The target is a GTPase from Methanomicrobiales.

Target sequence: MGSYMQDSPILLFVYNLDSGVLQSIHDYSTMKTESAGGEISPLSRLTHSPLGMKKEWKRFIKELKIPSRSLDRNEFFHEFGRRPITFPIVLLKKGTELSILITTDEIKACGELHDLIQLVERRIENR

Starting binder sequence: SPARERHIAQVQALIAEVENNKLSEAELAEVRSKLRAVLKDAGKTNPLARYLYHIVMTGEDSDLDESNAEELVNALKAVLAALRQ

A model of the two together, with the target as the first chain:
């Protein structure tokens, strides 16, 4: 008899990037101008600076009661396959089940990092 | 430029030091201090390096002082990319 396996939830923060989550100089330029015609990930703009993850975001992730992972698009496709979703996105994984926790449009609607943090907290609490 | 090439070489050496060794907390702090010195010097002629120096010194958007070795390497690589612009 094997141990009974329990579905533990995991948050997936999936960035609209092809090669990692750390921001480049391109993202620095975009962060400095609101009119840059940014094709950067809206999630990256909220959570990262040119030198890495913002202090408030790192603290939030560390203090989360649910484990989380950050992925780029290629990592997501490699692990989960192609899916009819847009990026960036926040997903909740329970075992083999993926559900959308926060949509791309909702991420774009966050004006600052605190808005994203509050939104994640509310969505986790209601689950 | 000779200064730009020197700064690039300095950052590359820091990356190698962190990647090739198991550094103590004190040794990682020395690498962070050297990175700040490179950014300060580069900032005299490079506005992007000057901006990155201010980010590092104020801690506004990054907690470099609290970073582990992996995070420090990622920051060093971001600085390297900036210097190559």
């Amino acid at each position: 008899m094997g141990s009974y396996m329990q579905d533990s939830p995991i948050l997936l923060f999936v960035y609209n990037l092809d090669s990692g989550v750390l921001q480049s100089i391109h993202d620095y330029s975009t962060m400095k101008t609101e009119s840059a015609g940014g094709e950067i990930s809206p999630l990256s703009r909220l959570t990262h600076s040119p030198l890495g993850m913002k202090k408030e975001w790192k603290r939030f992730i560390k203090e989360l009661k649910i484990p989380s992972r950050s992925l780029d698009r290629n990592e997501f496709f490699h692990e989960f396959g192609r899916r009819p979703i847009t990026f960036p996105i926040v997903l909740l994984k329970k075992g083999t089940e993926l559900s959308i926790l926060i949509t791309t449009d909702e991420i774009k609607a966050c004006g600052e990092l605190h808005d994203l943090i509050q939104l994640v907290e509310r969505r986790i609490e209601n689950r | 430029s000779p200064a730009r090439e020197r700064h690039i070489a300095q950052v590359q050496a820091l990356i190698a030091e962190v990647e090739n060794n198991k550094l103590s907390e004190a040794e990682l702090a020395e690498v962070r201090s050297k990175l700040r010195a490179v950014l300060k010097d580069a900032g005299k002629t490079n506005p992007l390096a000057r901006y990155l120096y201010h980010i590092v010194m104020t801690g506004e958007d990054s907690d470099l002082d609290e970073s582990n070795a992996e995070e420090l390497v990622n920051a060093l690589k971001a600085v390297l990319a900036a210097l190559r612009q």

All structures and binding effects described here were computed, and none was measured.

## Variant 1: Ala78 to Phe

Changing Ala78 to Phe, in the binder's fourth helix, left the modelled interaction about the same. A methyl group became a large aromatic side chain, but neither design could be placed reliably on the target. The starting design remained the current lead.

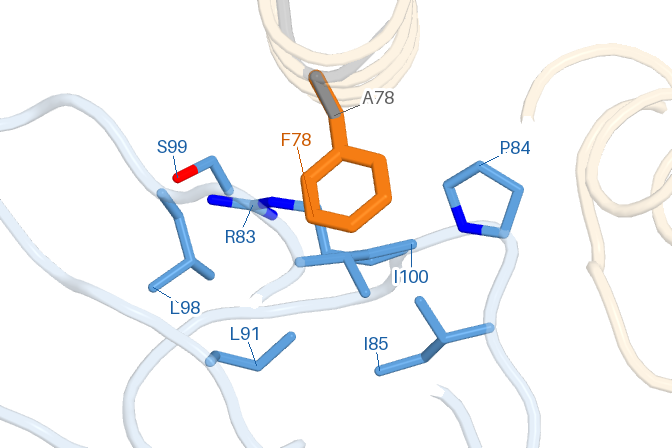
Ala78 to Phe, with the old binder laid onto the new pose, showing the old side chain in gray, the new one in orange and target residues, including Pro84, Ile85 and Ile100, in blue. The close-ups each come from a single predicted structure, whose polar contacts are dashed; a bond that most other predictions lack is treated as absent in the text.

## Variant 2: Leu52 to Phe

In the binder's third helix, Leu52 to Phe made the modelled interaction weaker. The position stayed hydrophobic while trading a branched side chain for a flat ring. With the binding geometry uncertain before and after, no particular contact could account for the loss.

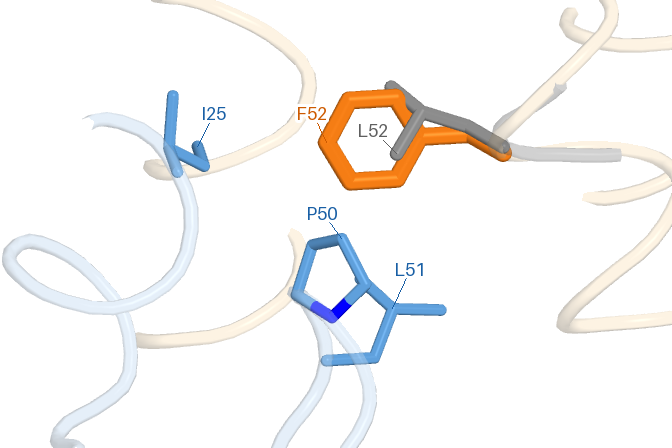
Leu52 to Phe, with the old binder overlaid on the new pose, beside target Ile25, Pro50 and Leu51.

## Variant 3: Ile55 to Met

The substitution Ile55 to Met, a turn further along that helix, weakened the modelled interaction. Methionine is longer and more flexible than isoleucine, but without a dependable pose it was unclear whether that mattered. The binder kept Ile55.

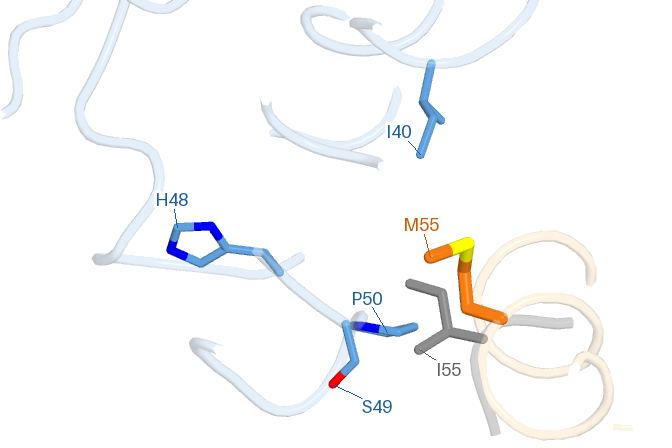
Ile55 to Met, with the old binder superimposed on the new pose, alongside target Ile40, His48, Ser49 and Pro50.

## Variant 4: Tyr51 to Lys

With Tyr51 to Lys, also in the binder's third helix, the modelled interaction became weaker. An aromatic ring gave way to a flexible, positively charged chain. Neither design had a well-defined interface from which to read a cause.

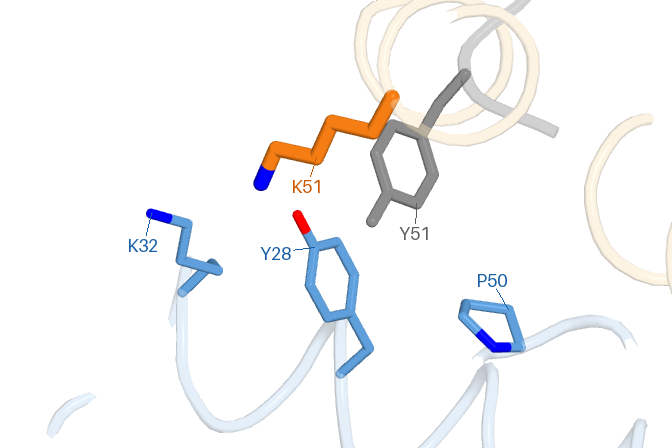
Tyr51 to Lys, shown with target Tyr28, Lys32 and Pro50.

## Variant 5: Leu52 to Tyr

Leu52 to Tyr in the binder's third helix gave a weaker modelled interaction than the current lead. The placement was again uncertain. Since both phenylalanine and tyrosine had lost ground here, one reasonable inference was that the position suited an aliphatic side chain better than a bulky ring.

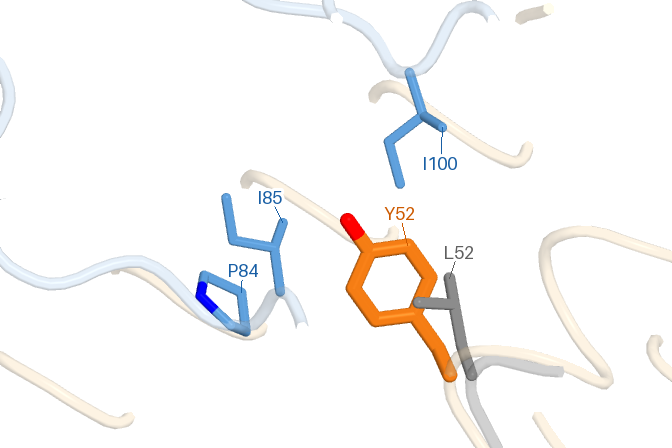
Leu52 to Tyr, with the old binder laid onto the new pose, near target Pro84, Ile85 and Ile100.

## Variant 6: Tyr51 to Leu

Changing the binder's Tyr51 to Leu weakened the modelled interaction. Unlike lysine, leucine brought no charge to this helical position, so charge alone could not explain both losses. There were no trustworthy contacts to take the argument further.

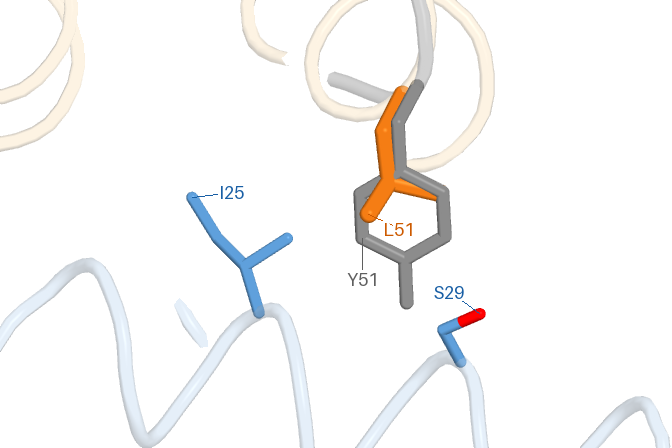
Tyr51 to Leu and target Ile25 and Ser29, with the old binder overlaid on the new pose.

## Variant 7: Thr45 to Ser

In the binder's second helix, Thr45 to Ser left the modelled interaction weaker. Serine kept the hydroxyl group and gave up a methyl. The pose stayed unresolved, as did the reason for the decline.

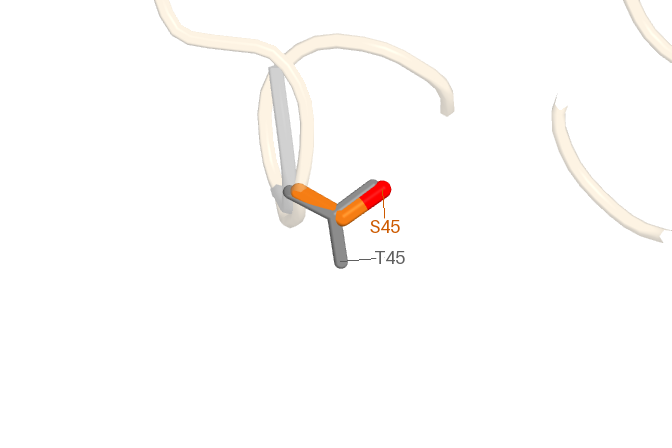
Thr45 to Ser, with the old binder superimposed on the new pose and no target residue close enough to draw.

## Variant 8: Gly59 to Asn

Gly59 to Asn, in a binder loop, made little difference to the modelled interaction. Replacing glycine with this polar residue generally restricts the backbone, but no reliable binding arrangement emerged. The substitution was not carried forward.

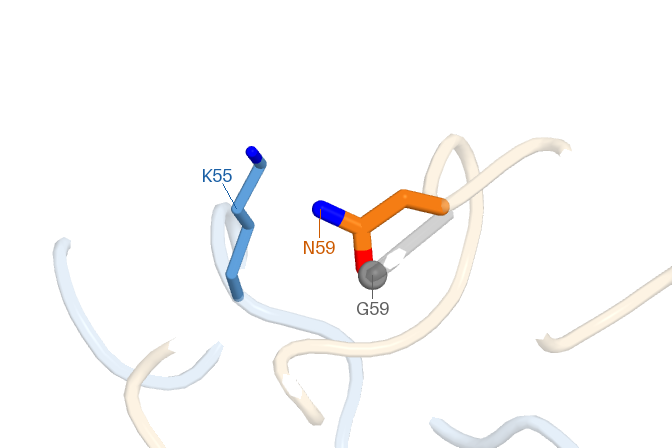
Gly59 to Asn, shown with target Lys55.

## Variant 9: Val79 to Ile

After Val79 to Ile in the binder's fourth helix, the modelled interaction was weaker. The side chain grew by one carbon and kept its branch near the backbone. The uncertain complex offered no explanation for the cost.

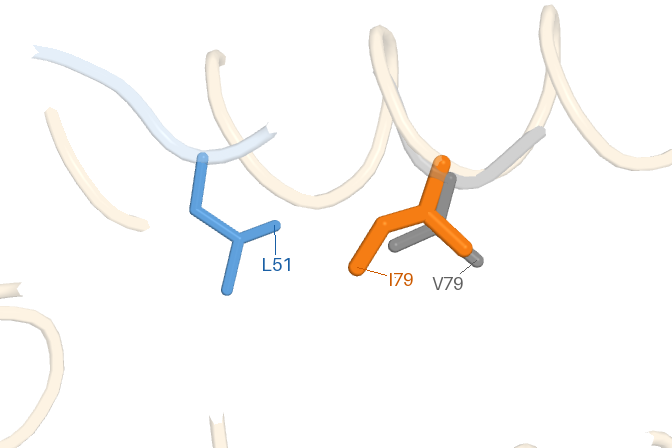
Val79 to Ile beside target Leu51, with the old binder laid onto the new pose.

## Variant 10: Ala81 to Tyr

Near the end of the binder's fourth helix, Ala81 to Tyr left the modelled interaction essentially unchanged. The much larger side chain appeared to be tolerated, although it did not settle where the binder sat. Alanine was retained.

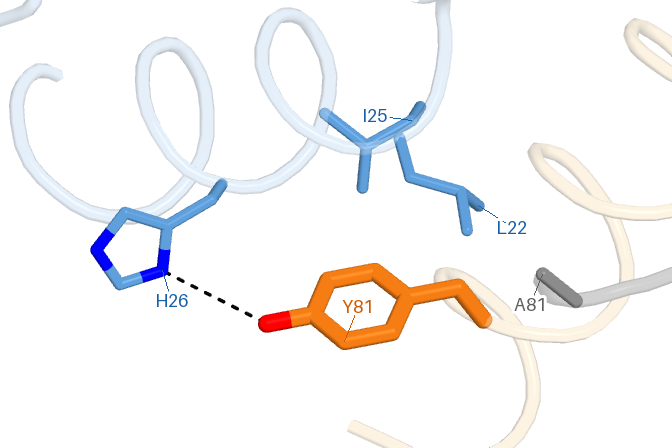
Ala81 to Tyr, shown with target Leu22, Ile25 and His26.

## Variant 11: Leu48 to Val

Leu48 to Val, in the binder's third helix, weakened the modelled interaction. Valine has a shorter reach than leucine and is less favorable in helices. Either property might have contributed, though there was no credible pose to distinguish them.

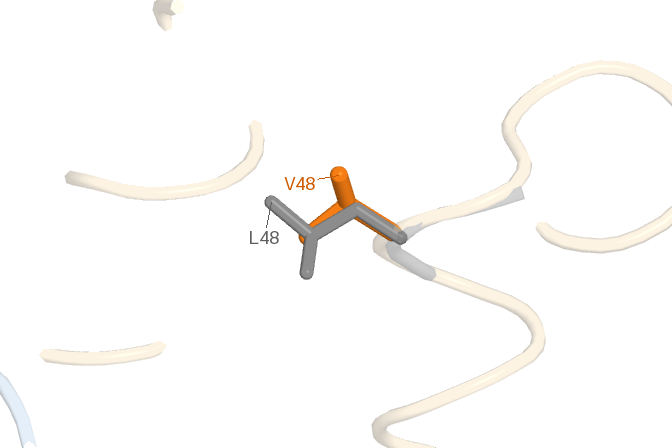
Leu48 to Val, with the old binder overlaid on the new pose and no target residue near enough to show.

## Variant 12: Gly59 to Lys

Back in the binder's loop, Gly59 to Lys produced a weaker modelled interaction. Asparagine had been tolerated, so lysine's length or charge seemed a likelier cause than the loss of glycine itself. No dependable contacts were available to test that idea.

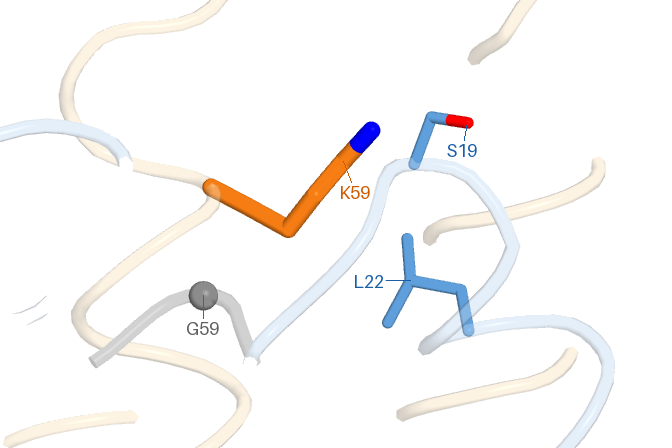
Gly59 to Lys with target Ser19 and Leu22, the old binder superimposed on the new pose.

## Variant 13: Ala81 to Ser

With Ala81 to Ser in the binder's fourth helix, the modelled interaction weakened. Alanine and the tolerated tyrosine both offer more nonpolar surface than serine, which may have mattered, although the placement remained doubtful. The starting design was still the current lead.

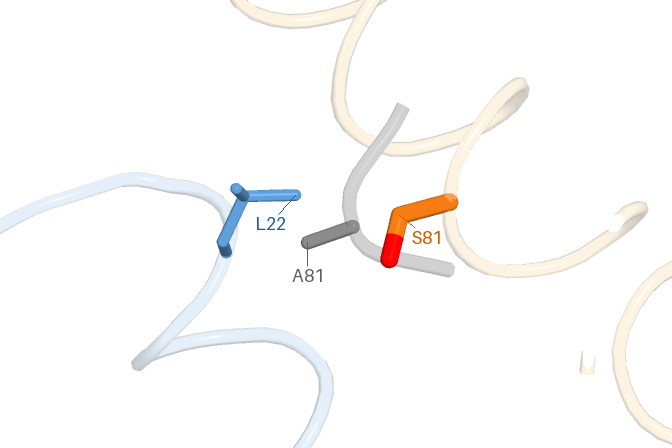
Ala81 to Ser, shown with target Leu22.

## Variant 14: Ser62 to Phe

Ser62 to Phe, in a binder loop, made the modelled interaction far stronger. With serine, the binder had no reliable position on the target. With phenylalanine it had one, and the new side chain rested against Leu51 and Gly52 in a target loop.

Leucine offers a hydrophobic surface, and glycine, having no side chain, lets a flat ring approach the backbone. Phe62 plausibly anchored the binder by covering this patch in a way that a small, polar serine could not. This variant became the current lead.

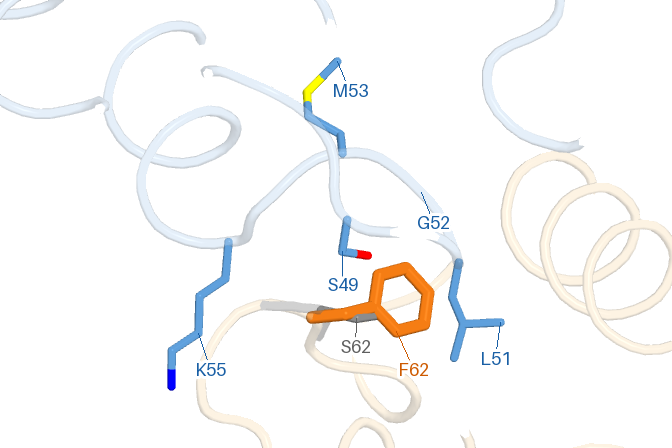
Ser62 to Phe, shown with target Ser49, Leu51, Gly52, Met53 and Lys55.

## Variant 15: Glu60 to Ala

On the binder now carrying Phe62, the loop substitution Glu60 to Ala left the modelled interaction about as strong as before. Glutamate had only grazed target Lys55, and alanine did likewise. Although opposite charges lay near each other, the acid apparently contributed little. The current lead kept Glu60.

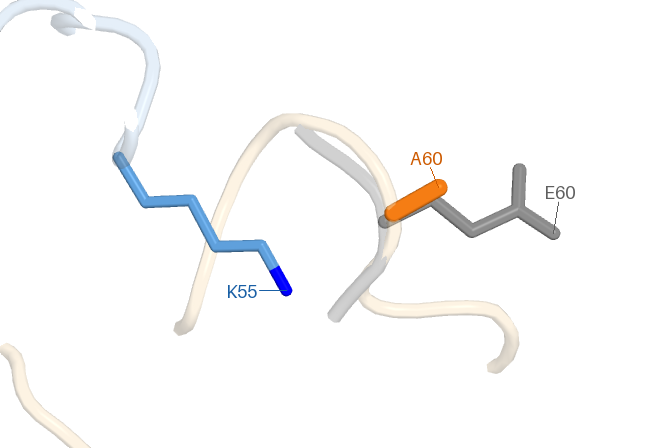
Glu60 to Ala, shown with target Lys55.

## Variant 16: Ile55 to Leu

Ile55 to Leu in the binder's third helix brought no appreciable change in the modelled interaction. Isoleucine had lain against target Pro50 and Leu51, whereas leucine reached only Pro50. Binder Tyr51 also lost its contact with target Pro50, and a backbone hydrogen bond between binder Glu66 and target Lys58 disappeared.

These losses did not explain the level outcome, and perhaps the contacts involved carried little weight. Ile55 stayed in the current lead.

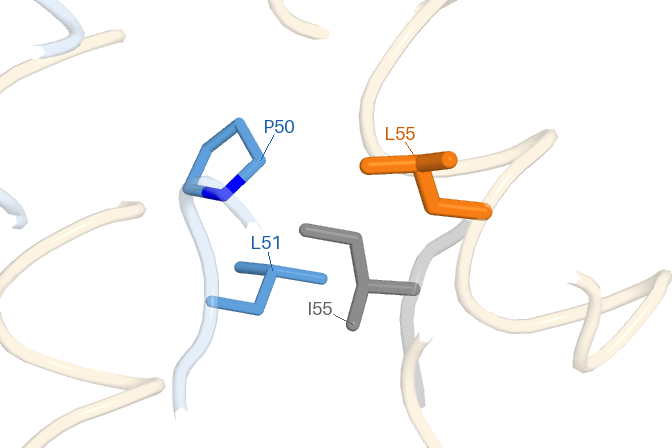
Ile55 to Leu, shown with target Pro50 and Leu51.

## Variant 17: Tyr51 to Ile

Changing Tyr51 to Ile in the binder's third helix strengthened the modelled interaction. Tyrosine had touched target Tyr28 and Pro50, while isoleucine sat against target Ile25. Its neighbors gained contacts too: binder Leu48 with target Leu22, binder Leu52 with target Ile25, and binder Ile55 with target Tyr28. The backbone hydrogen bond between binder Glu66 and target Lys58 was lost.

The compact side chain may have let this face of the binder's helix fit more closely against the target's helix. Smaller size and hydrophobicity were not a full explanation, because leucine, like lysine, had weakened the modelled interaction here. Those variants lacked Phe62, so the difference could reflect isoleucine's shape, the anchored loop, or both. The substitution was kept.

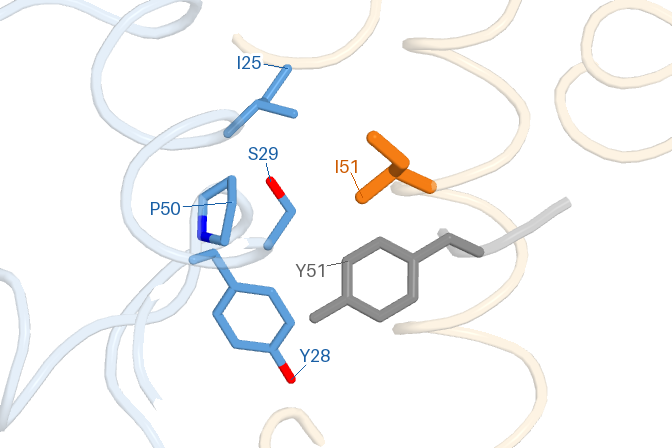
Tyr51 to Ile, shown with target Ile25, Tyr28, Ser29 and Pro50.

## The resulting design

The best design overall combined Ser62 to Phe with Tyr51 to Ile. Its modelled interaction was far stronger than that of the starting binder, and its interface was predicted with confidence.

Final binder sequence: SPARERHIAQVQALIAEVENNKLSEAELAEVRSKLRAVLKDAGKTNPLARILYHIVMTGEDFDLDESNAEELVNALKAVLAALRQ

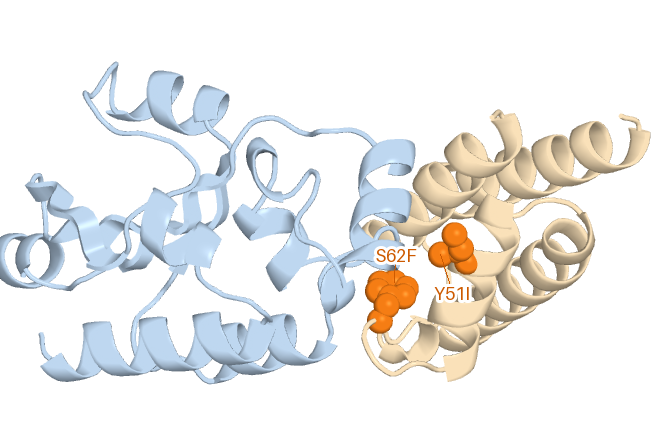
The whole final complex, with the target pale blue, the binder pale orange and the substituted binder side chains, Ile51 and Phe62, as orange spheres.

## What this target wants from a binder

The predictions favored hydrophobic coverage of two neighboring target surfaces: the loop from Pro50 to Gly52, and the helix bearing Val21, Leu22, Ile25 and Tyr28. The largest gain came from an aromatic ring at binder position 62, set against target Leu51 and Gly52, although phenylalanine was the only replacement tried there.

Along the binder's third helix, the predictions favored branched aliphatic side chains. Binder Leu48 met target Leu22 and Ile25, and binder Ile51 met target Ile25. Binder Leu52 and Ile55 bridged the two surfaces, both touching target Pro50 and Leu51 while reaching target Ile25 and Tyr28, respectively. From the binder's fourth helix, Ala75 and Ala81 added small nonpolar contacts with target Leu51 and Val21, respectively.

Polar contacts completed the interface. Binder Gly59 made a backbone hydrogen bond with target Lys55. Binder Asp61 hydrogen-bonded to target Tyr28, lay against that ring and target Lys54, and formed a backbone-to-backbone hydrogen bond with target Lys55. Binder Glu71 made a salt bridge with target Lys58. Acidic residues plausibly suited this lysine-rich edge, but neither Asp61 nor Glu71 was varied, so their importance remained untested.

The binder substitutions that the predictions disfavored were aromatic rings at 52, valine at 48, lysine or leucine at 51, methionine at 55, lysine at 59, isoleucine at 79, and serine at 45 or 81. All were tried before the binder had a reliable pose, so they are cautions that may depend on context. The combination the predictions favored most was a phenylalanine against the target's loop, supported by a face of leucines and isoleucines against its helix.